Researcher: The target is a DUF3168 domain-containing protein from Laribacter hongkongensis, possibly just one domain of it. The site spans helices, strands and their connecting loops, and the binder is an antibody Fv.

Target sequence: MASPEEKLVAAVSPLCAGRLFPDFAPLGTLRPYAIWQQVGGTDVVFVDGDTADQLGVRFQIEVWADTRQQASMLMRQIAATLSAPPVLAESQGGAAARTDDANLRGSMQDFIIWGDA

Starting design: VH: DVQLQESGPSLVKPSQTLSLTCSVTGDSITRGFWSWIRKFPGNRLEYMGYVWLFGTTYYNPSLKSRISITRDTSKNQYYLDLNSVTTEDTATYYCANTFRGYWGQGTLVTVSA VL: DIVLTQSPATLSVTPGNSVSLSCRASQSVYIHLHWYQQKSHESPRLLIKFASILESGIPSRFSGSGSGTDFTLSINSVETEDFGMYFCQQVYGDDFTFGGGTKLEIK

The two are predicted to dock like this:
Amino acid sequence: MASPEEKLVAAVSPLCAGRLFPDFAPLGTLRPYAIWQQVGGTDVVFVDGDTADQLGVRFQIEVWADTRQQASMLMRQIAATLSAPPVLAESQGGAAARTDDANLRGSMQDFIIWGDA
Amino acid sequence: DVQLQESGPSLVKPSQTLSLTCSVTGDSITRGFWSWIRKFPGNRLEYMGYVWLFGTTYYNPSLKSRISITRDTSKNQYYLDLNSVTTEDTATYYCANTFRGYWGQGTLVTVSA
Amino acid sequence: DIVLTQSPATLSVTPGNSVSLSCRASQSVYIHLHWYQQKSHESPRLLIKFASILESGIPSRFSGSGSGTDFTLSINSVETEDFGMYFCQQVYGDDFTFGGGTKLEIK
């Protein structure tokens, strides 16, 4: 029904006020925001006697916020939402803390999401 | 199912503060972005602002420093205060989580002397 | 700020015919666009989220398409219950603006 990318966007965008971007956020983007990238190979699964194709895609999600508490809680909420129905993503390792020169606080985590081709 | 319900006065005098409450059931306001939106006569909708994690807010710049959005997570409620109202603030006020498509029923607030 | 321009402002249609409503953004909003229906004295009803995803409980005669700056809401075989106002909303980046609306009315 939905592609892995569509599942990711529908689940994550509400948790970051629509500030969900591929690769990079636009300059001057308010916090919080999230960035996603496809970082692994694509798995294809065919169901016998069915024309539907399934894809498993590994995504890396980074969230950025003004405080460590915000970044950590936001990633926790993203992971919980992605691992629940309807997405049922597979979390890949724990969240990793990040910082940058702009005094922003980041959290990064990978997920495998399955969906239609 | 998630339900949102606005409550507060239907009539406010100019220069006073408009105060509204949104009561949320079926979901926790500790998750996501909880908004106030108003609809003016003539069907124009304006996004007023939201409250997010730990009470962090966003306000529409057109409302400048007149607006305050707060929350009480123990009651699962969030609030709108709009200061120094004029007749131009007459509108139907909605609480909403527009990123998930949840809206309250709306409450008409009239500002008149 | 991102301006959403809806056209036409009013659309007259005979029930059973199909229509398309337009929403154009002044800059790209990718797929972060929602469509709402609002009837007199009711709250907005979400129809389509993220440009093309039909909300649960919404009839399949509604569909959405587009990305970037140009978006379309389509209604196949309009029913009498479909008449009312239709708004688009963008939820991209730092502002969250609405279109001016299209009134769908009986011809």

Modeller: Every structure and binding effect here is computed rather than measured. Numbering runs sequentially along each chain, without an antibody scheme. Binder residues are marked heavy-chain or light-chain, and unmarked ones are the target's.

Researcher: What does heavy-chain L53I+F54N do?

Modeller: Predicted binding is greatly reduced. The original CDR-H2 side chains cover a helix, the leucine at Met73 and Leu74, the phenylalanine at Gln69, Gln70 and Met73. The variant has no reliable placement, so lost hydrophobic cover is only a possible explanation.

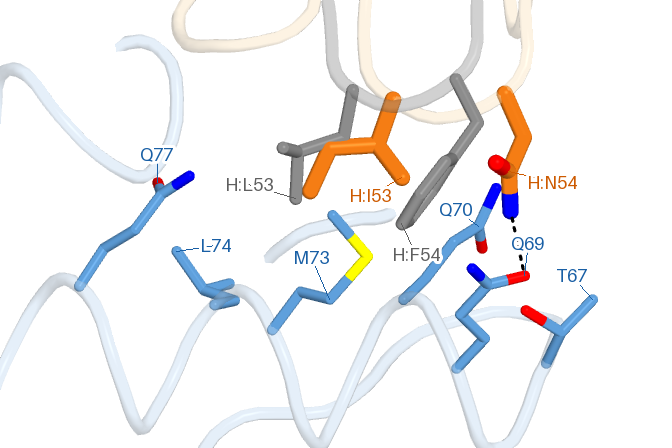
Heavy-chain L53I+F54N near Gln70, Met73 and Leu74, with old side chains gray, new ones orange and target residues blue. Each close-up shows one of several predicted models, with close polar atoms joined by dashes; some don't hold up in repeat predictions, and the text doesn't count them.

Researcher: And heavy-chain L53I + light-chain F50R?

Modeller: The calculation strongly disfavors it and finds no dependable pose. Light-chain Phe50, in CDR-L2, lies across Val9, Ala10, Ser13 and Pro14. That uncharged patch may suit arginine poorly, but the isoleucine could also be responsible.

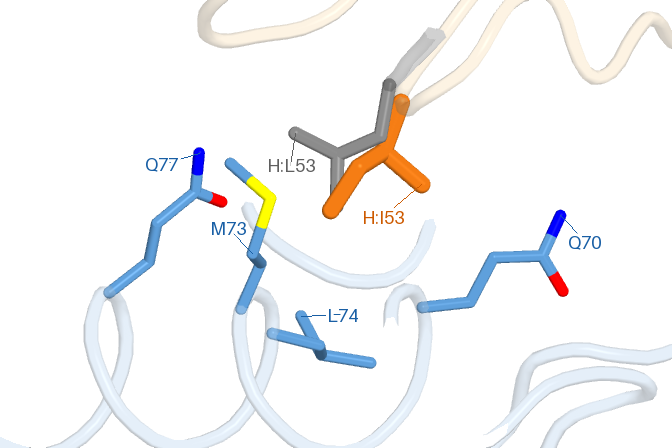
Heavy-chain L53I near Met73 and Leu74.

Researcher: Heavy-chain R31K + light-chain Y92S?

Modeller: Predicted binding is essentially unchanged. In CDR-H1, lysine rests against Leu15 and Gln77, where arginine only grazed Gln77. In CDR-L3, serine gives up most of tyrosine's contact with Phe21. The effects may cancel, and we keep the starting design.

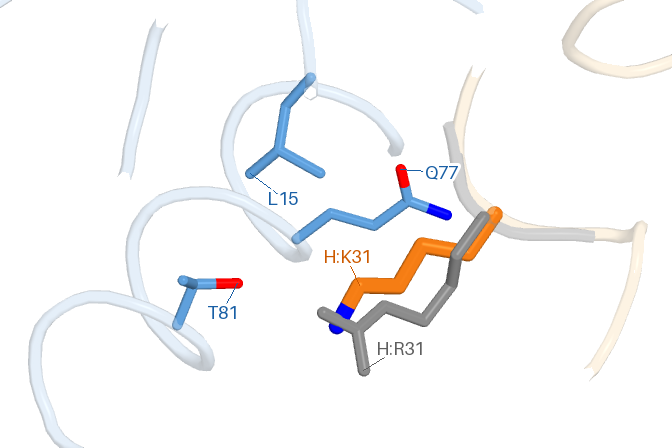
Heavy-chain R31K near Leu15 and Gln77.

Researcher: What about heavy-chain W52M+F99W + light-chain H32A+D94W?

Modeller: Predicted binding falls sharply, with no trustworthy pose. Originally, heavy-chain Trp52 touches Pro32, Gln70 and Leu74, and heavy-chain Phe99, in CDR-H3, touches Pro14 and Ala17. Light-chain His32, in CDR-L1, hydrogen-bonds to Ser13, while light-chain Asp94 pairs with Arg19. No single loss can be blamed.

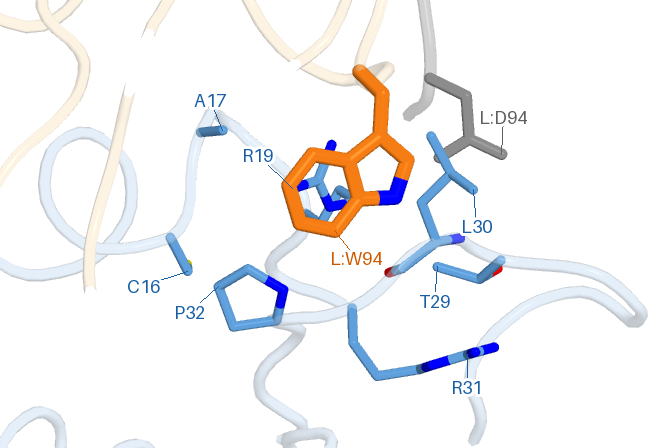
Light-chain D94W near Arg19 and Leu30, with the variant laid onto the earlier pose.

Researcher: Light-chain S52K+D94N?

Modeller: Predicted binding is improved, making this the best design so far. The CDR-L2 serine had no stable partner, whereas lysine forms a salt bridge with Glu6. In CDR-L3, asparagine loses aspartate's salt bridge to Arg19 but keeps the hydrogen bond to Leu30's backbone and adds one to Gly28's. Its amide can donate as well as accept, which may suit this loop.

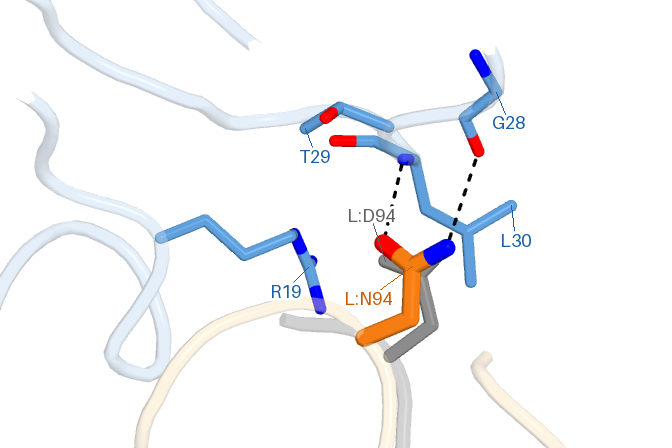
Light-chain D94N near Arg19, Gly28, Thr29 and Leu30.

Researcher: Heavy-chain G32Y + light-chain F96M?

Modeller: The calculation favors this variant, and both mutations carry forward. Tyrosine reaches from CDR-H1 to Leu15, where glycine made no lasting contact. The CDR-L3 methionine only brushes Ala17, which phenylalanine covered. The new hydrophobic contact is a plausible source of the gain, though it isn't isolated.

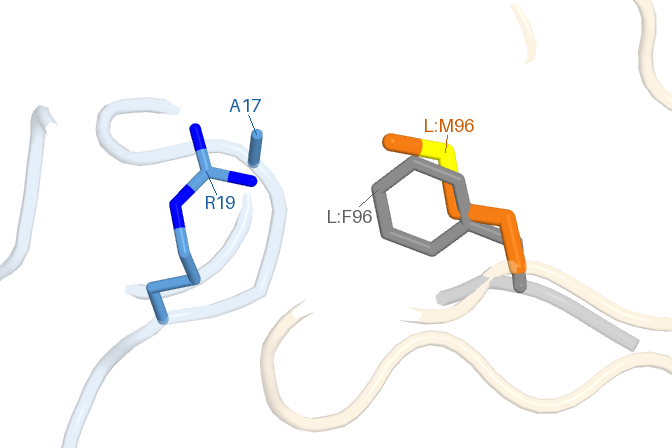
Light-chain F96M near Ala17 and Arg19.

Researcher: Light-chain F50I+K52R+V91M+G93V?

Modeller: Against the best design so far, predicted binding is much reduced. Arginine preserves the Glu6 salt bridge and methionine meets Gly18, but isoleucine loses the ring's contacts with Ser13 and Pro14. Valine touches Phe21 while forfeiting the backbone hydrogen bond between light-chain Gly93 and Gly18, which may depend on glycine's flexibility.

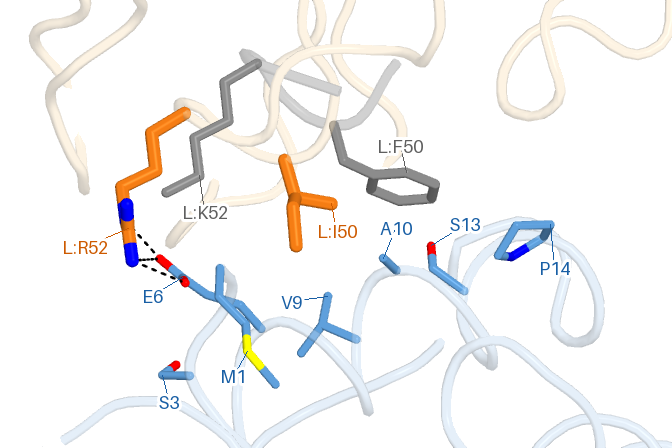
Light-chain F50I+K52R near Glu6, Val9, Ser13 and Pro14.

Researcher: How does heavy-chain W52T+F54L + light-chain K52Y+Y92F fare?

Modeller: It is heavily disfavored by the calculation, and its placement is uncertain. It removes the CDR-H2 rings lying against Pro32, Gln69 and Gln70, along with the charge facing Glu6. Those losses seem likelier causes than dropping a hydroxyl near Phe21.

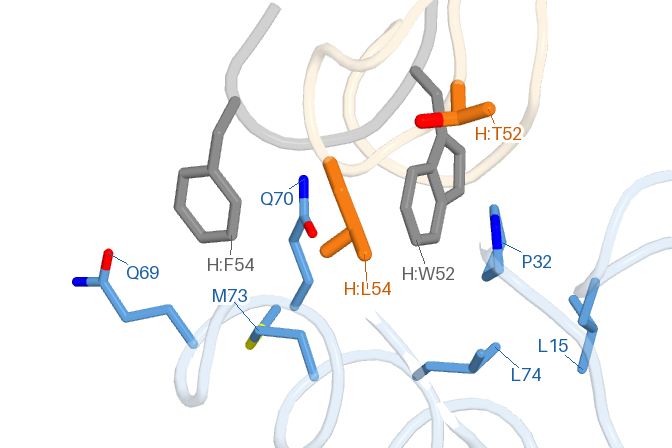
Heavy-chain W52T+F54L near Pro32, Gln69 and Gln70, with the variant laid onto the earlier pose.

Researcher: Heavy-chain Y50F+F99M?

Modeller: Predicted binding stays about level, so neither is kept. The CDR-H2 phenylalanine still touches Ala17 but lacks the hydroxyl that bonded to Arg19. Methionine retains Pro14 and trades Ala17 for Ser13. That hydrogen bond appears dispensable in this combination.

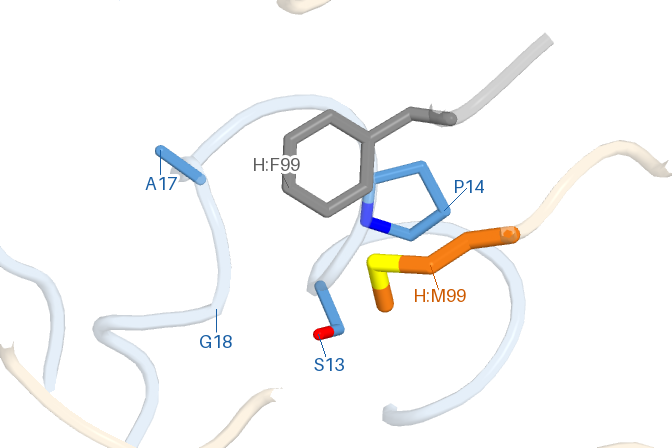
Heavy-chain F99M near Ser13, Pro14 and Ala17.

Researcher: Heavy-chain W52L+L53I + light-chain Y30K+K52S?

Modeller: Predicted binding is reduced, and the antibody docks differently. The CDR-H2 positions leave Pro32, Gln70 and Met73 for the region around Ala80. Light-chain Tyr30, in CDR-L1, had hydrogen-bonded to Glu5, while its replacement pairs with Asp116. Serine loses the Glu6 salt bridge. The new contacts apparently don't make up for the old.

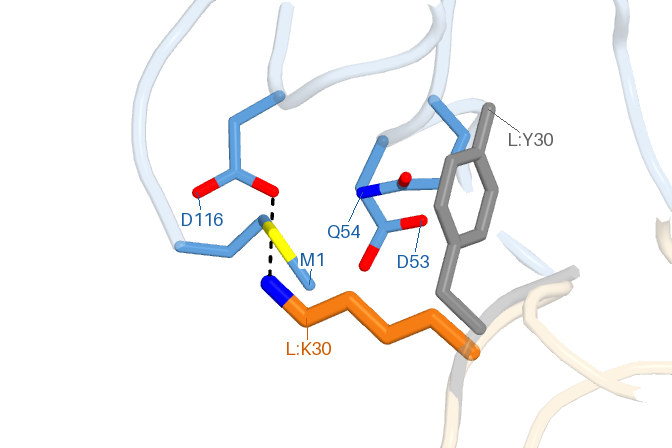
Light-chain Y30K near Gln54 and Asp116, with the old binder laid onto the new pose.

Researcher: Heavy-chain Y32F + light-chain Y30W+V91I+N94R?

Modeller: The calculation disfavors it, and the pose shifts. Phenylalanine keeps Leu15 and isoleucine meets Gly18, but tryptophan abandons Glu5 for Pro22. Arginine still touches Leu30, without asparagine's backbone hydrogen bonds. The polar losses may outweigh the added packing.

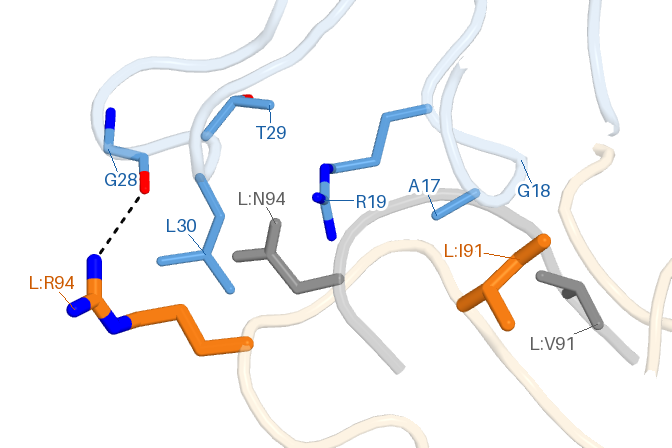
Light-chain V91I+N94R near Gly18, Gly28 and Leu30.

Researcher: Heavy-chain F99L + light-chain H32F?

Modeller: There is a large reduction in predicted binding. Leucine keeps Pro14 and Ala17. Phenylalanine presses against Gly18, Leu20 and Phe21, where histidine sat only loosely, and the light-chain bonds to Glu5 and Glu6 disappear. The larger ring may push the light chain out of position.

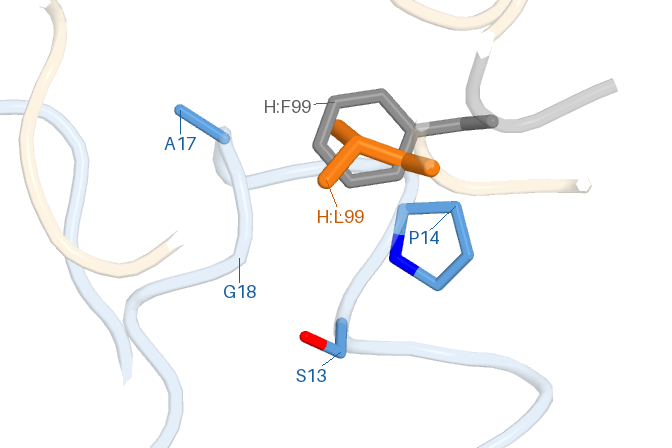
Heavy-chain F99L near Pro14 and Ala17.

Researcher: Heavy-chain F99W + light-chain G93S?

Modeller: This variant is strongly disfavored by the calculation. Tryptophan keeps Pro14 and Ala17 and adds Gly18, but serine loses glycine's backbone bond to Gly18. Neighboring light-chain Asn94 also releases Gly28. Either mutation might disturb how CDR-L3 sits.

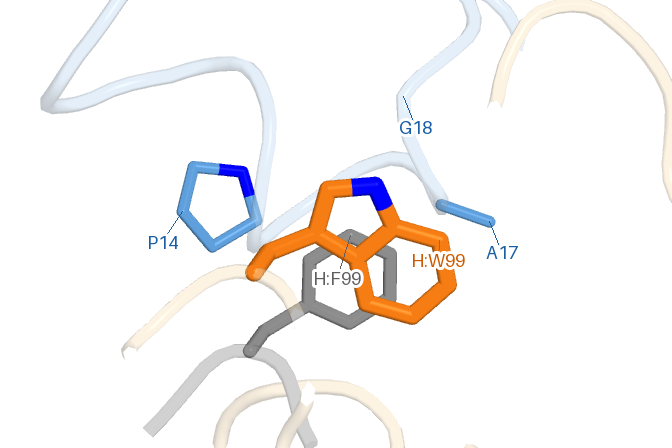
Heavy-chain F99W near Pro14, Ala17 and Gly18.

Researcher: Heavy-chain Y32L+F33A+T56I + light-chain M96H?

Modeller: Predicted binding is improved, and this becomes the best design so far. In CDR-H1, leucine retains Leu15, while alanine keeps only Ala17, releasing Leu15 and Cys16. Heavy-chain Trp52 now touches Cys16 and hydrogen-bonds to Leu15's backbone, perhaps using the vacated space. In CDR-H2, isoleucine exchanges threonine's Gln70 hydrogen bond for nonpolar contact with Pro32. Histidine adds a hydrogen bond to Ala17's backbone. The credit belongs to the set.

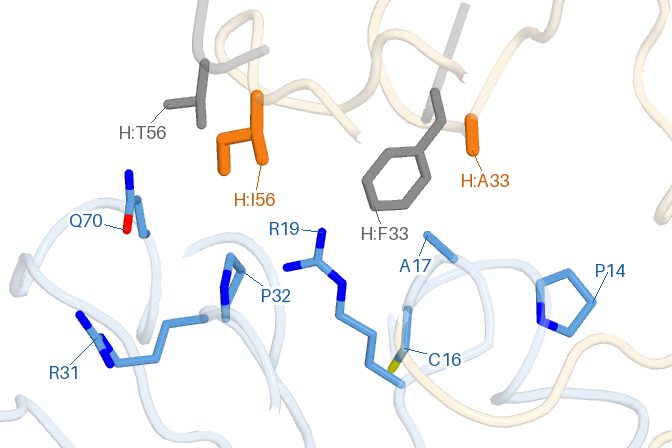
Heavy-chain F33A+T56I near Cys16, Ala17, Pro32 and Gln70.

Researcher: Heavy-chain R31M+F99M?

Modeller: The calculation sees little difference, so neither carries forward. The CDR-H1 methionine keeps Gln77 and adds Met73. The CDR-H3 methionine keeps Pro14 and Ala17 but loses Gly18. Both positions seem to accept a flexible nonpolar side chain.

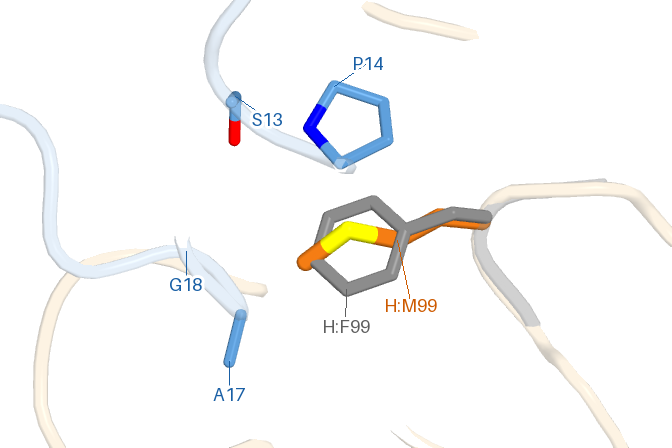
Heavy-chain F99M near Pro14, Ala17 and Gly18.

Researcher: Heavy-chain W52S + light-chain N94Y?

Modeller: Predicted binding is reduced. Tryptophan bonded to Leu15 and touched Cys16, Ala17, Arg19, Pro32 and Leu74, whereas serine merely skims Arg19. Tyrosine keeps the Leu30 backbone bond and gains Arg19 contact, but loses Gly28. The missing indole is the likelier cause.

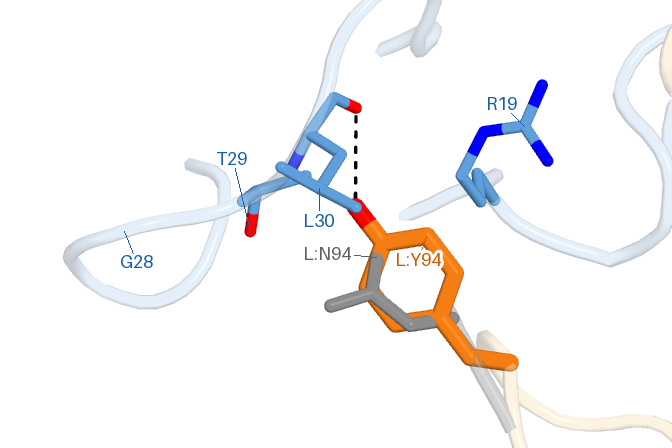
Light-chain N94Y near Arg19, Gly28 and Leu30.

Researcher: Heavy-chain A33G+I56V + light-chain F50L+Y92R?

Modeller: It is disfavored by the calculation. Arginine maintains contact with Phe21, but the other side chains shrink: glycine loses Ala17, valine hardly reaches Pro32, and leucine misses Ser13 and Pro14. Heavy-chain Trp52 also loses its Leu15 bond, suggesting a looser fit overall.

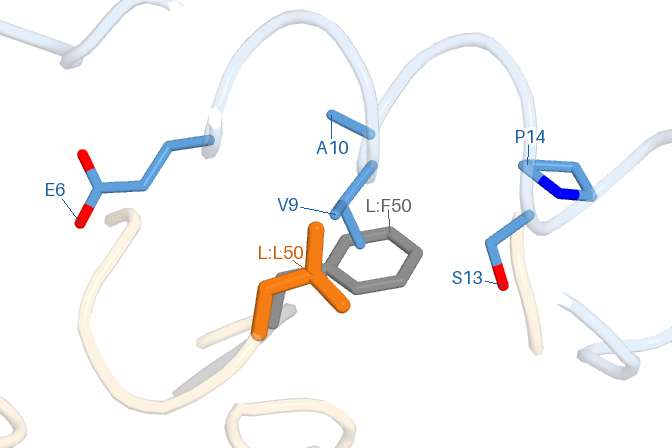
Light-chain F50L near Val9, Ala10, Ser13 and Pro14.

Researcher: Heavy-chain F54I+F99L + light-chain F50Y+K52I?

Modeller: Predicted binding is about the same. The heavy-chain isoleucine keeps Gln70 and Met73, and leucine keeps Pro14 and Ala17. Tyrosine preserves the ring's contacts and hydrogen-bonds to Ser13, possibly offsetting the Glu6 salt bridge that the light-chain isoleucine cannot make. Nothing is carried forward.

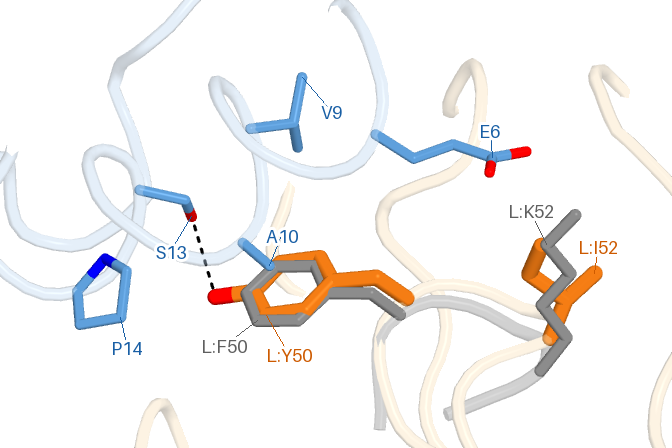
Light-chain F50Y+K52I near Glu6, Ser13 and Pro14.

Researcher: Which design comes out best overall?

Modeller: The one carrying heavy-chain G32L+F33A+T56I + light-chain S52K+D94N+F96H. Its predicted binding is greatly improved over the start, and its interface is modelled with confidence.

Final design: VH: DVQLQESGPSLVKPSQTLSLTCSVTGDSITRLAWSWIRKFPGNRLEYMGYVWLFGITYYNPSLKSRISITRDTSKNQYYLDLNSVTTEDTATYYCANTFRGYWGQGTLVTVSA VL: DIVLTQSPATLSVTPGNSVSLSCRASQSVYIHLHWYQQKSHESPRLLIKFAKILESGIPSRFSGSGSGTDFTLSINSVETEDFGMYFCQQVYGNDHTFGGGTKLEIK

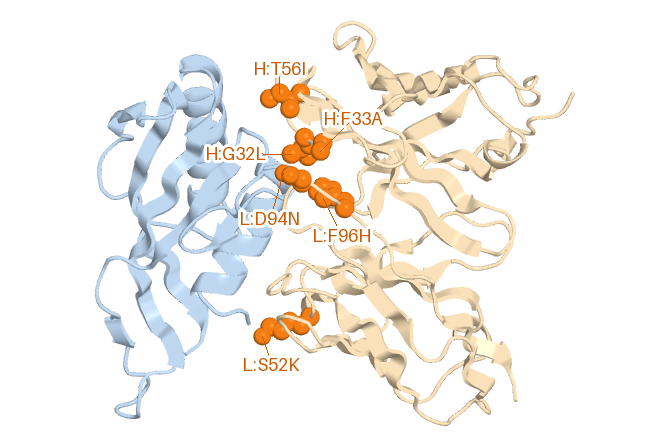
The whole final complex, with the target pale blue, the binder pale orange and side chains that differ from the start as orange spheres.

Researcher: What does this target want from a binder?

Modeller: The mutations came in groups, so these are inferences. The predictions favor nonpolar cover combined with hydrogen bonds to the target's loop backbone.

On the heavy chain, they favor Trp52 between Leu15 and Pro32, with small Ala33 nearby, Leu32 against Leu15 and Ile56 against Pro32. Hydrophobic side chains suit heavy-chain positions 53 and 54 along the Met73 helix. Heavy-chain position 99 can take phenylalanine, methionine or leucine over Pro14.

On the light chain, they favor an aromatic ring at position 50 spanning Val9 to Pro14, and Gly93, Asn94 and His96 for backbone bonds to Gly18, Gly28, Leu30 and Ala17. Light-chain Lys52 complements Glu6, though that salt bridge appears replaceable.

The changes to avoid are those seen only in disfavored variants, notably replacing heavy-chain Trp52 or light-chain Gly93 or His32, putting isoleucine at heavy-chain 53 or tryptophan at heavy-chain 99, removing the ring at light-chain 50, and adding bulk at light-chain 94.